The starting design was a nanobody directed at ribosome-binding factor A from Bacteroidota.

Starting nanobody: DVQLVESGGGLVQPGGSLRLSCAYSGSISGLLSVDWYRQAPGKERELVAGINLIPRNYADSTNYADSVKGRFTISRDSAKNTVYLQMNSLKPEDTAVYYCNASRLILDREVHYWGQGTQVTVSS

Target: MDSRRQQKIGMLMKEEFSSLLNKDYKVLFGKGLISVTNVKVTSDLSIARFYLSIFNVEDKEETLKRFRELTAEFRGKLGGKLRHQLRKIPEFEFYIDETLDYVFHMEQVLKDLKKE

Backbone model:
């Protein structure tokens, strides 16, 4: 469904947000690891959906809540970085990416089926 | 003020191979992608393959037209500011002028830059 333009903008935002997190927001990680695995923008560029892989963190939901509380700050900083490329920074939404967890879960289900 | 120079075109027999190069220069900071298009006589210019330059580590950020999947491979050498199109198992229908295209965003608008093109002819 995403156009090539939406894909390019998503990749741009993924790179810039990843850089921002690693440079200025390492405290959100504590001893854990957080990566931005994907960013999907809507066709009208009004919303950017950030998918986060959170590893080695006790409470993933609390970490996600902290990201949501910082949305205005993140938008301000990325808006400044992208001011010449985008007319307006999109609204941000944050989600946990469980793709690797899903693949691991399916491997366990398949192993359990072999027992039968 | 982005300059694109294509090279590597020529005449080749069906089943043969060619490698096209696109050297990009000038104001290249912030380029999003470098893509290959082709245009056969009497047909519209069509996307052949594309590669996204942002982020820098996205070797998997390639896309291909269905007609060339499995036969063509796009790649880049960031140190040389060059994108390559390896064209294998060439067919007469691949005959076209091949153009390199780069793009960037300016205030939500995708701005495109084009090279002059290189002729590829697949004929017995």
């Amino acid at each position: 469904m995403d156009s090539r333009r939406q894909q390019k903008i998503g990749m741009l935002m993924k790179e810039e947000f990843s850089s921002l997190l690693n440079k200025d927001y390492k405290v959100l990680f504590g001893k854990g690891l957080i990566s931005v695995t994907n960013v999907k923008v809507t066709s009208d560029l009004s919303i950017a959906r950030f998918y986060l892989s959170i590893f080695n963190v006790e409470d993933k939901e609390e970490t996600l809540k902290r990201f949501r509380e910082l949305t205005a700050e993140f938008r301000g900083k990325l808006g400044g970085k992208l001011r010449h490329q985008l007319r307006k920074i999109p609204e941000f939404e944050f989600y946990i990416d469980e793709t690797l967890d899903y693949v691991f879960h399916m491997e366990q289900v398949l192993k359990d089926l072999k027992k039968e | 003020d982005v300059q694109l120079v294509e090279s590597g075109g020529g005449l080749v027999q069906p089943g043969g191979s060619l490698r096209l190069s696109c050297a990009y220069s000038g104001s290249i900071s912030g380029l999003l992608s470098v893509d290959w298009y082709r245009q056969a006589p009497g047909k519209e210019r069509e996307l052949v393959a594309g590669i996204n330059l942002i982020p820098r580590n996205y070797a998997d950020s390639t896309n291909y037209a269905d007609s060339v999947k499995g036969r063509f491979t796009i790649s880049r050498d960031s140190a040389k500011n060059t994108v390559y199109l390896q064209m294998n198992s060439l067919k007469p229908e691949d005959t076209a002028v091949y153009y390199c295209n780069a793009s960037r965003l300016i205030l939500d608008r995708e701005v495109h830059y084009w090279g002059q093109g290189t002729q590829v002819t697949v004929s017995s």

Residues are numbered sequentially along each chain, with no antibody scheme. All structures and outcomes were computational predictions, not laboratory measurements.

The nanobody lay along a largely helical surface. Its CDR1 and CDR2 loops met the target's Arg4, Lys8, Met11, Leu12, Lys14 and Glu15, while CDR3 reached Arg5, Lys8 and Ile9 and paired backbone to backbone with the target's His84 and Gln85.

The first trial, p.Asp35Gly, removed a CDR1 side chain that formed a salt bridge with the target's Arg4. The modelled interface deteriorated sharply, leaving no reliable pose. Glycine has no charge to offer arginine, and its flexibility may also have loosened the nanobody locally.

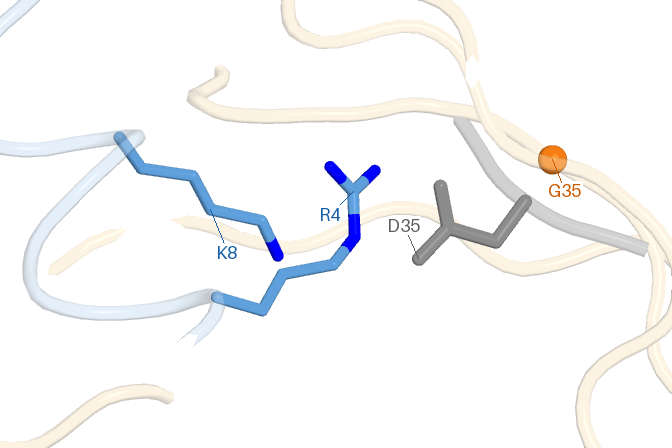
The p.Asp35Gly substitution overlaid on the earlier pose near target Arg4 and Lys8, with the old side chain gray, the new residue orange and the target blue. Throughout, dashed lines are the polar contacts of just the one model drawn; a bond that most other predictions lack is treated as absent in the text.

In CDR3, p.Asp108Arg replaced a residue that packed against the target's Leu86 and Arg87 and hydrogen-bonded with Arg5, Gln85 and Arg87, largely through backbone atoms. A large deterioration followed, and the nanobody could not be placed with confidence. A positive charge was probably repelled by the target's arginines.

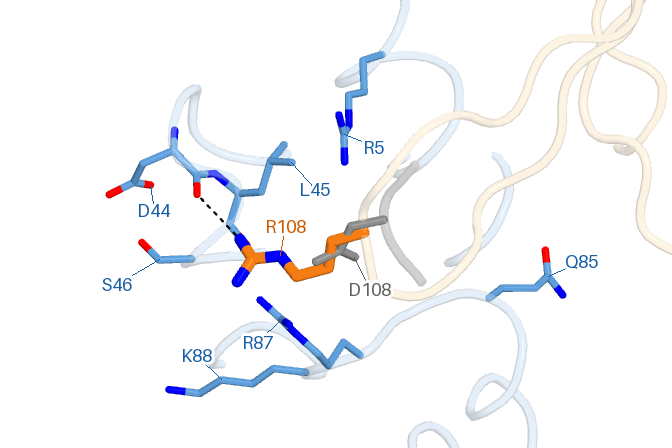
The p.Asp108Arg substitution near target Arg5, Gln85 and Arg87.

Next, p.Asp35Thr altered the partner of the target's Arg4, and p.Tyr58Ala trimmed a CDR2 ring resting on the target's Lys14. The modelled interface deteriorated, and its pose was uncertain. Threonine, like glycine, cannot form a salt bridge, although losing the ring may also have mattered.

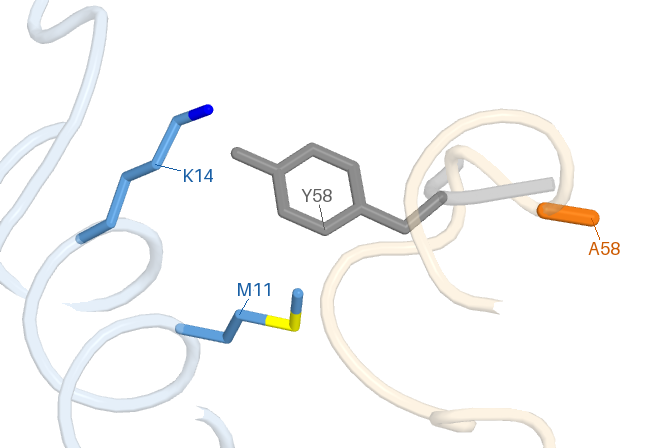
The p.Tyr58Ala substitution overlaid on the earlier pose near target Met11 and Lys14.

Another trial combined p.Leu32Lys, where CDR1 touched the target's Lys8 and Leu12, with p.Tyr58Leu, beside the target's Lys14. Together they made the modelled interface much worse, with no dependable placement. Like charges meeting at Lys8 offered one explanation, but the substitutions could not be judged separately.

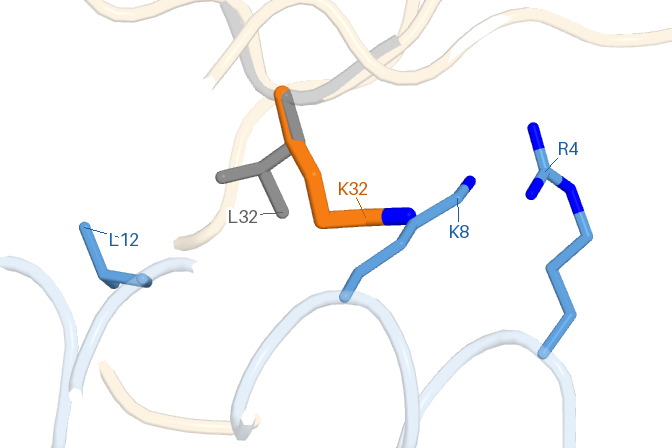
The p.Leu32Lys substitution overlaid on the earlier pose near target Arg4, Lys8 and Leu12.

Within CDR2, p.Asn52Val and p.Pro55Leu came together. Asn52 had hydrogen-bonded to the target's Arg4 and packed against Met11, whereas Pro55 only grazed the target's Glu15. The modelled interface improved, and this became the best design so far. Val52 gave up the hydrogen bond but kept Met11, Leu55 settled against Glu15, and the binder's Glu110 gained contact with the target's Arg5. More nonpolar packing along the helix may have helped, though neither substitution could be credited alone.

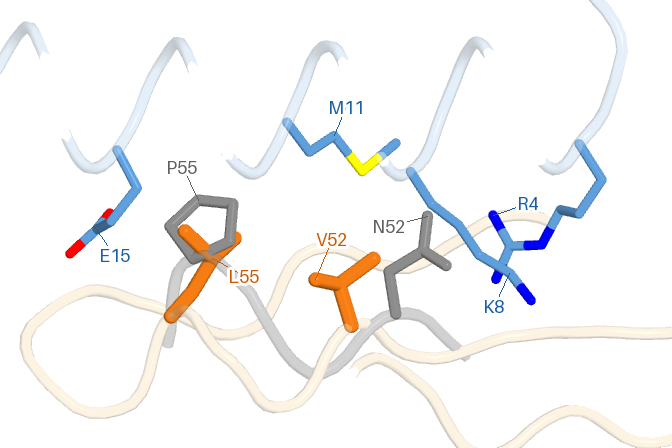
The p.Asn52Val and p.Pro55Leu substitutions near target Arg4, Met11 and Glu15.

On that background, p.Leu105Phe enlarged a CDR3 side chain touching the target's Ile9 and Gln85. The result was a poorer modelled interface. The ring additionally reached the target's Arg5, Lys8 and Leu86, and CDR2 gained contacts, but the binder's Leu107 lost its backbone hydrogen bond to Arg87, Asp108 left the target's Leu45, and Glu110 no longer packed against Arg5. The extra bulk seemed to displace the rest of CDR3.

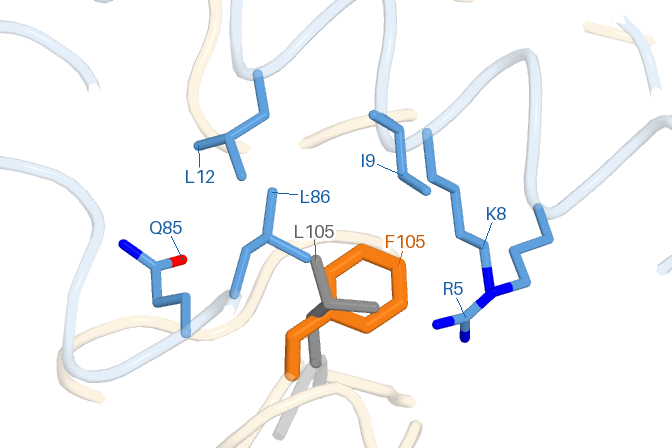
The p.Leu105Phe substitution among target Arg5, Lys8, Ile9, Gln85 and Leu86.

The pair p.Leu32Lys and p.Ser103Arg changed neighbors of the target's Lys8: Leu32 packed against it, and Ser103 in CDR3 hydrogen-bonded to it. The modelled interface deteriorated severely, and no trustworthy pose emerged. Both substitutions brought positive charge to an already positive patch, so either could have been responsible.

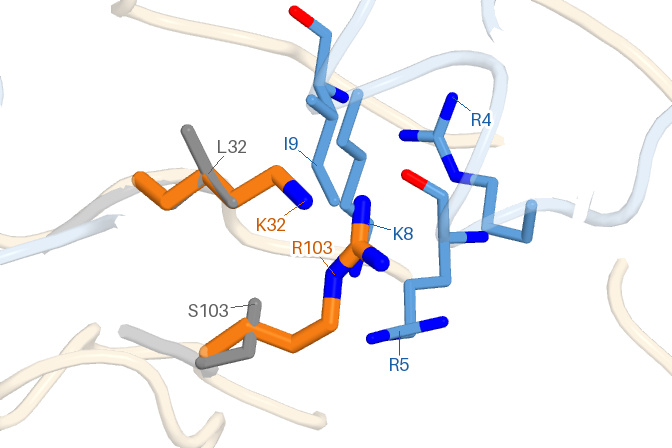
The p.Leu32Lys and p.Ser103Arg substitutions overlaid on the earlier pose near target Arg4, Arg5 and Lys8.

Then came p.Asp108Ile with p.Glu110Asp. Asp108 lay against the target's Leu45, Leu86 and Arg87 amid its hydrogen bonds, while Glu110 touched Arg5 and formed a salt bridge with Lys8. The deterioration was large, and the placement became unreliable. Isoleucine removed a charge and a hydrogen-bonding side chain, while the shorter aspartate might have struggled to reach Lys8.

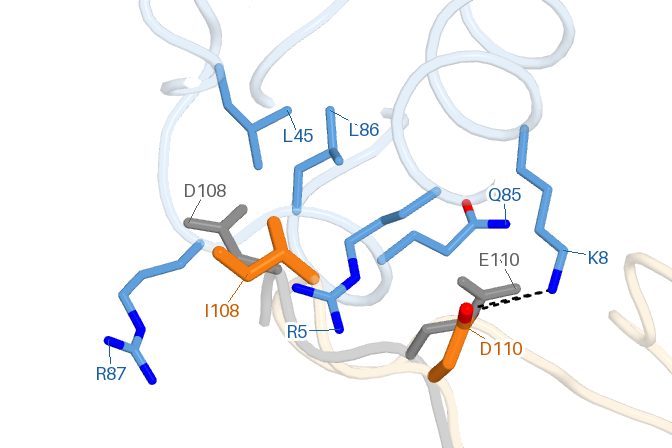
The p.Asp108Ile and p.Glu110Asp substitutions near target Arg5, Lys8 and Arg87.

With p.Asp108Trp, only the aspartate beside the target's Arg5, Leu45 and Arg87 changed. The modelled interface fared far worse, without a credible pose. Tryptophan cannot reproduce the carboxylate's charge, and its size may have disturbed the backbone pairing with the target's Gln85.

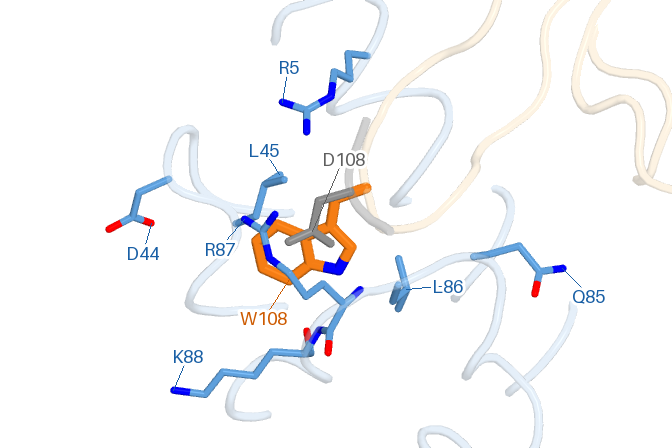
The p.Asp108Trp substitution near target Arg5, Leu45, Gln85 and Arg87.

The substitution p.Leu105Trp returned to the leucine against the target's Ile9 and Gln85. It caused a steep deterioration and left the pose unresolved. Phenylalanine had been unfavorable and the larger tryptophan was more so, suggesting a site with limited room.

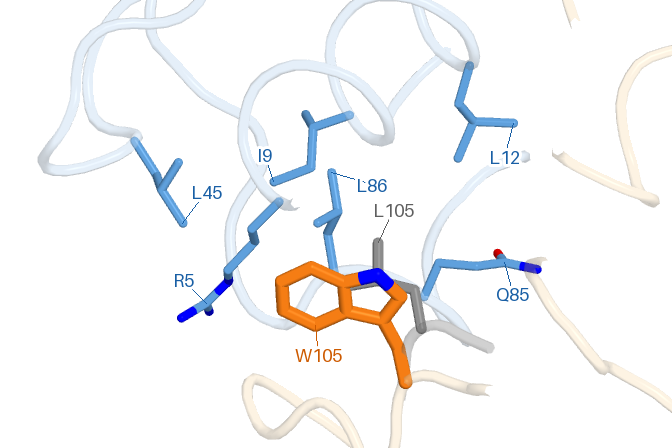
The p.Leu105Trp substitution among target Ile9, Leu12, Gln85 and Leu86.

In the following trial, p.Ser33His replaced a CDR1 serine hydrogen-bonded to the target's Lys8, and p.Glu110Leu replaced the glutamate that paired with that lysine and touched Arg5. The modelled interface deteriorated greatly, with no settled arrangement. Histidine may have crowded Lys8 while leucine withdrew its countercharge, but their shares were unknown.

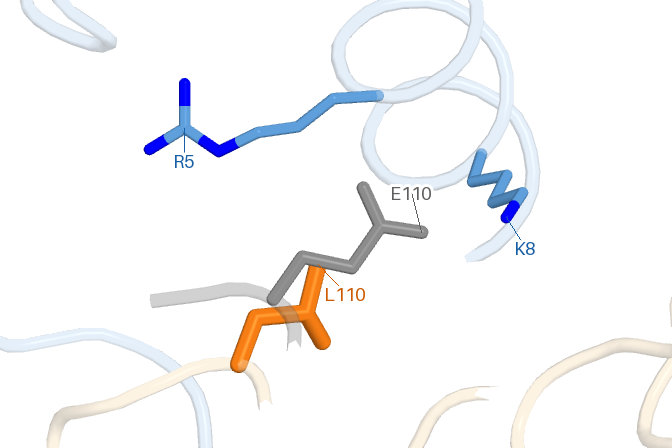
The p.Glu110Leu substitution overlaid on the earlier pose near target Arg5 and Lys8.

In CDR2, p.Asn57Ile altered a residue that had no consistent contact with the target. The modelled interface improved, and the substitution joined Val52 and Leu55 in the best design so far. Ile57 packed against the target's Glu15, Ser18 and Ser19, and its backbone hydrogen-bonded to Glu15, as did that of the binder's Arg56. Leu55 also gained the target's Met11, and Tyr58 regained Lys14. A nonpolar side chain apparently seated the loop farther along the helix, outweighing the loss of Ser103's hydrogen bond to Lys8 and Glu110's packing against Arg5.

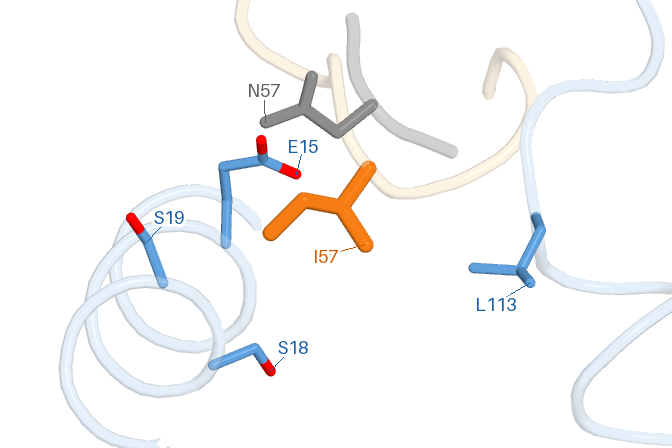
The p.Asn57Ile substitution near target Glu15, Ser18 and Ser19, with the old binder overlaid on the new pose.

By now Ser103 only brushed the target's Lys8, and p.Ser103Phe put a ring in its place. The modelled interface deteriorated drastically, and no firm pose remained. So faint a contact did not explain this. Since the variant with arginine here had also fared badly, the position may have lacked room for a large side chain.

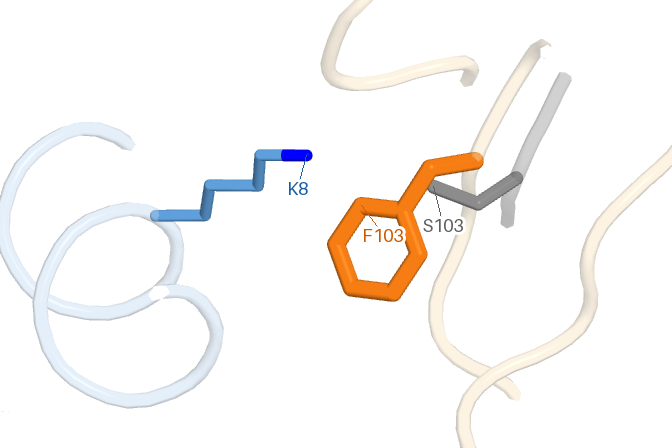
The p.Ser103Phe substitution beside target Lys8.

Tried alone, p.Leu32Lys again replaced the leucine packed against the target's Lys8. A much poorer modelled interface resulted, with the placement in doubt. This substitution was thus harmful by itself, probably because it exchanged nonpolar packing for charge repulsion.

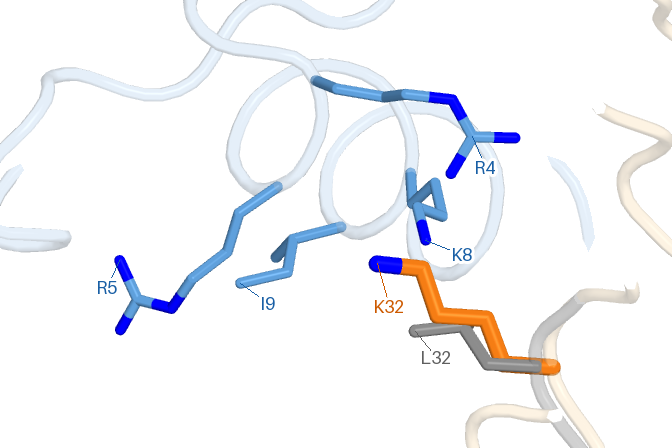
The p.Leu32Lys substitution overlaid on the earlier pose near target Arg4, Arg5 and Lys8.

The next trial paired p.Ile54Phe, where CDR2 lay against the target's Met11 and Leu12, with p.Asp108Leu, beside the target's Arg5, Leu45 and Arg87. The modelled interface deteriorated. Phe54 kept the same partners, and Leu108 preserved its packing and backbone bonds but lost the side-chain hydrogen bond to Arg87's backbone. The binder's Ser33 and Asp35 also lost contacts with Lys8, and Val52 with Met11, despite gains at the target's Glu15 and Lys114. Either substitution could have shifted the fit, though every replacement of Asp108 so far had accompanied a decline.

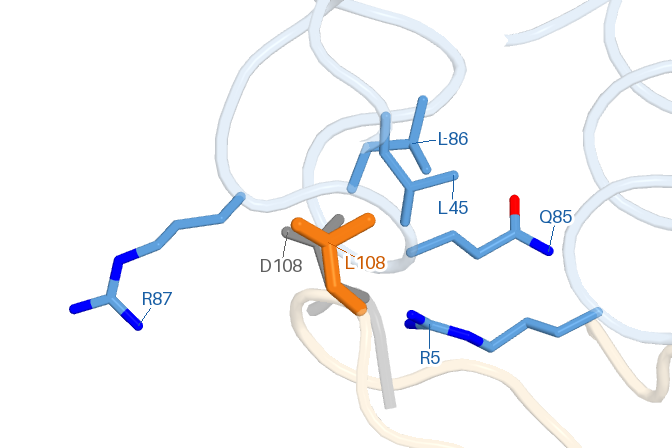
The p.Asp108Leu substitution near target Arg5, Leu45, Gln85 and Arg87.

The adjacent substitutions p.Ile57Met and p.Tyr58Phe followed. Ile57 lay along the target's Glu15, Ser18 and Ser19, while Tyr58 touched Lys14, Glu15 and Asp112 and hydrogen-bonded to Ser18. An improved modelled interface made this the best design so far. Met57 retained its predecessor's contacts and extended to the target's Asn22, whereas Phe58 kept only packing against Lys14 and Ser18. Methionine's reach may have helped, and the tyrosine hydroxyl appeared dispensable, but neither change was isolated.

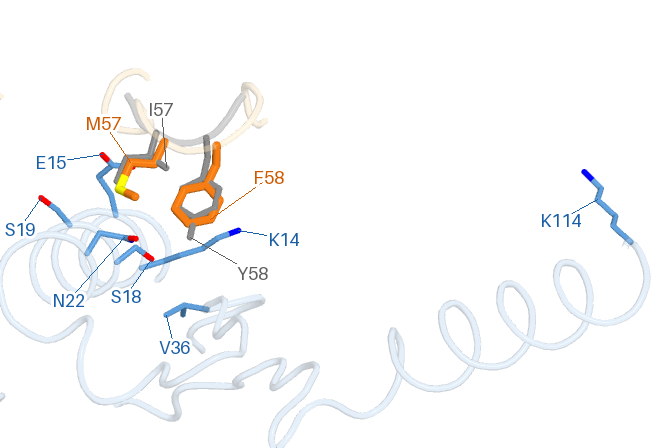
The p.Ile57Met and p.Tyr58Phe substitutions along target Lys14, Glu15, Ser18, Ser19 and Asn22.

From there, p.Leu32Phe enlarged the residue against the target's Lys8, while p.Asp108Arg reversed the charge near the target's Arg5 and Arg87. The modelled interface deteriorated heavily and lacked a convincing pose. Arginine had done this unaided before, so the trial revealed little about phenylalanine.

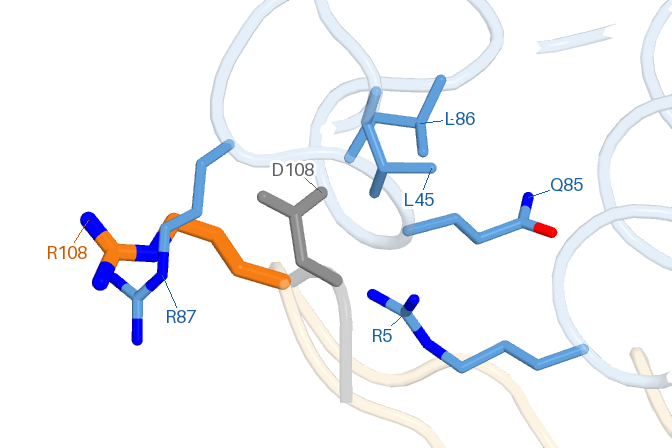
The p.Asp108Arg substitution overlaid on the earlier pose near target Arg5, Leu45 and Arg87.

With p.Ser33Leu, the serine that touched and hydrogen-bonded to the target's Lys8 became larger and nonpolar. The modelled interface suffered a major deterioration, leaving the pose indeterminate. Together with the histidine variant, this suggested that the spot suited a small hydrogen-bonding side chain.

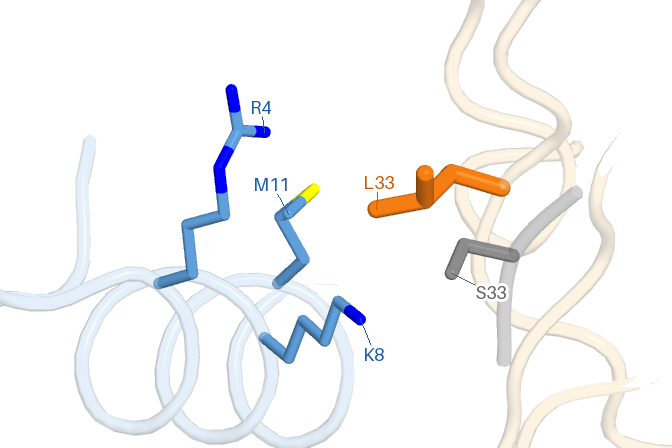
The p.Ser33Leu substitution near target Arg4, Lys8 and Met11.

The best design overall carried p.Asn52Val, p.Pro55Leu, p.Asn57Met and p.Tyr58Phe, all in CDR2. Its modelled interface was confidently predicted and greatly improved over the start.

Final nanobody: DVQLVESGGGLVQPGGSLRLSCAYSGSISGLLSVDWYRQAPGKERELVAGIVLILRMFADSTNYADSVKGRFTISRDSAKNTVYLQMNSLKPEDTAVYYCNASRLILDREVHYWGQGTQVTVSS

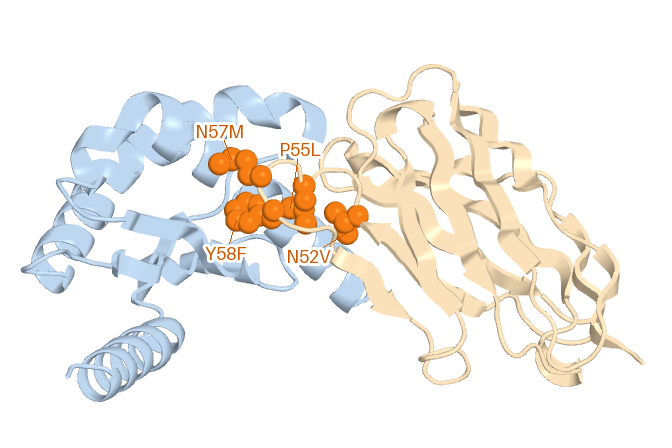
The final complex, with the target pale blue, the binder pale orange and the side chains that differ from the start as orange spheres.

Against this target, the predictions favored a binder that met the basic Arg4 and Lys8 with its own Asp35 and Glu110, a small polar Ser33 and a nonpolar Leu32. In CDR3, they favored a small residue at 103, leucine at 105 against the target's Ile9, and Leu107 and Asp108 pairing with the backbone around the target's His84 to Arg87. The room for gains lay in CDR2, with nonpolar side chains at 52, 54, 55 and 57 and a ring at 58 covering the target's helix from Met11 to Asn22. The predictions disfavored adding positive charge at binder positions 32 and 108, removing the acids at 35 and 108, and introducing bulk at 33, 103 or 105.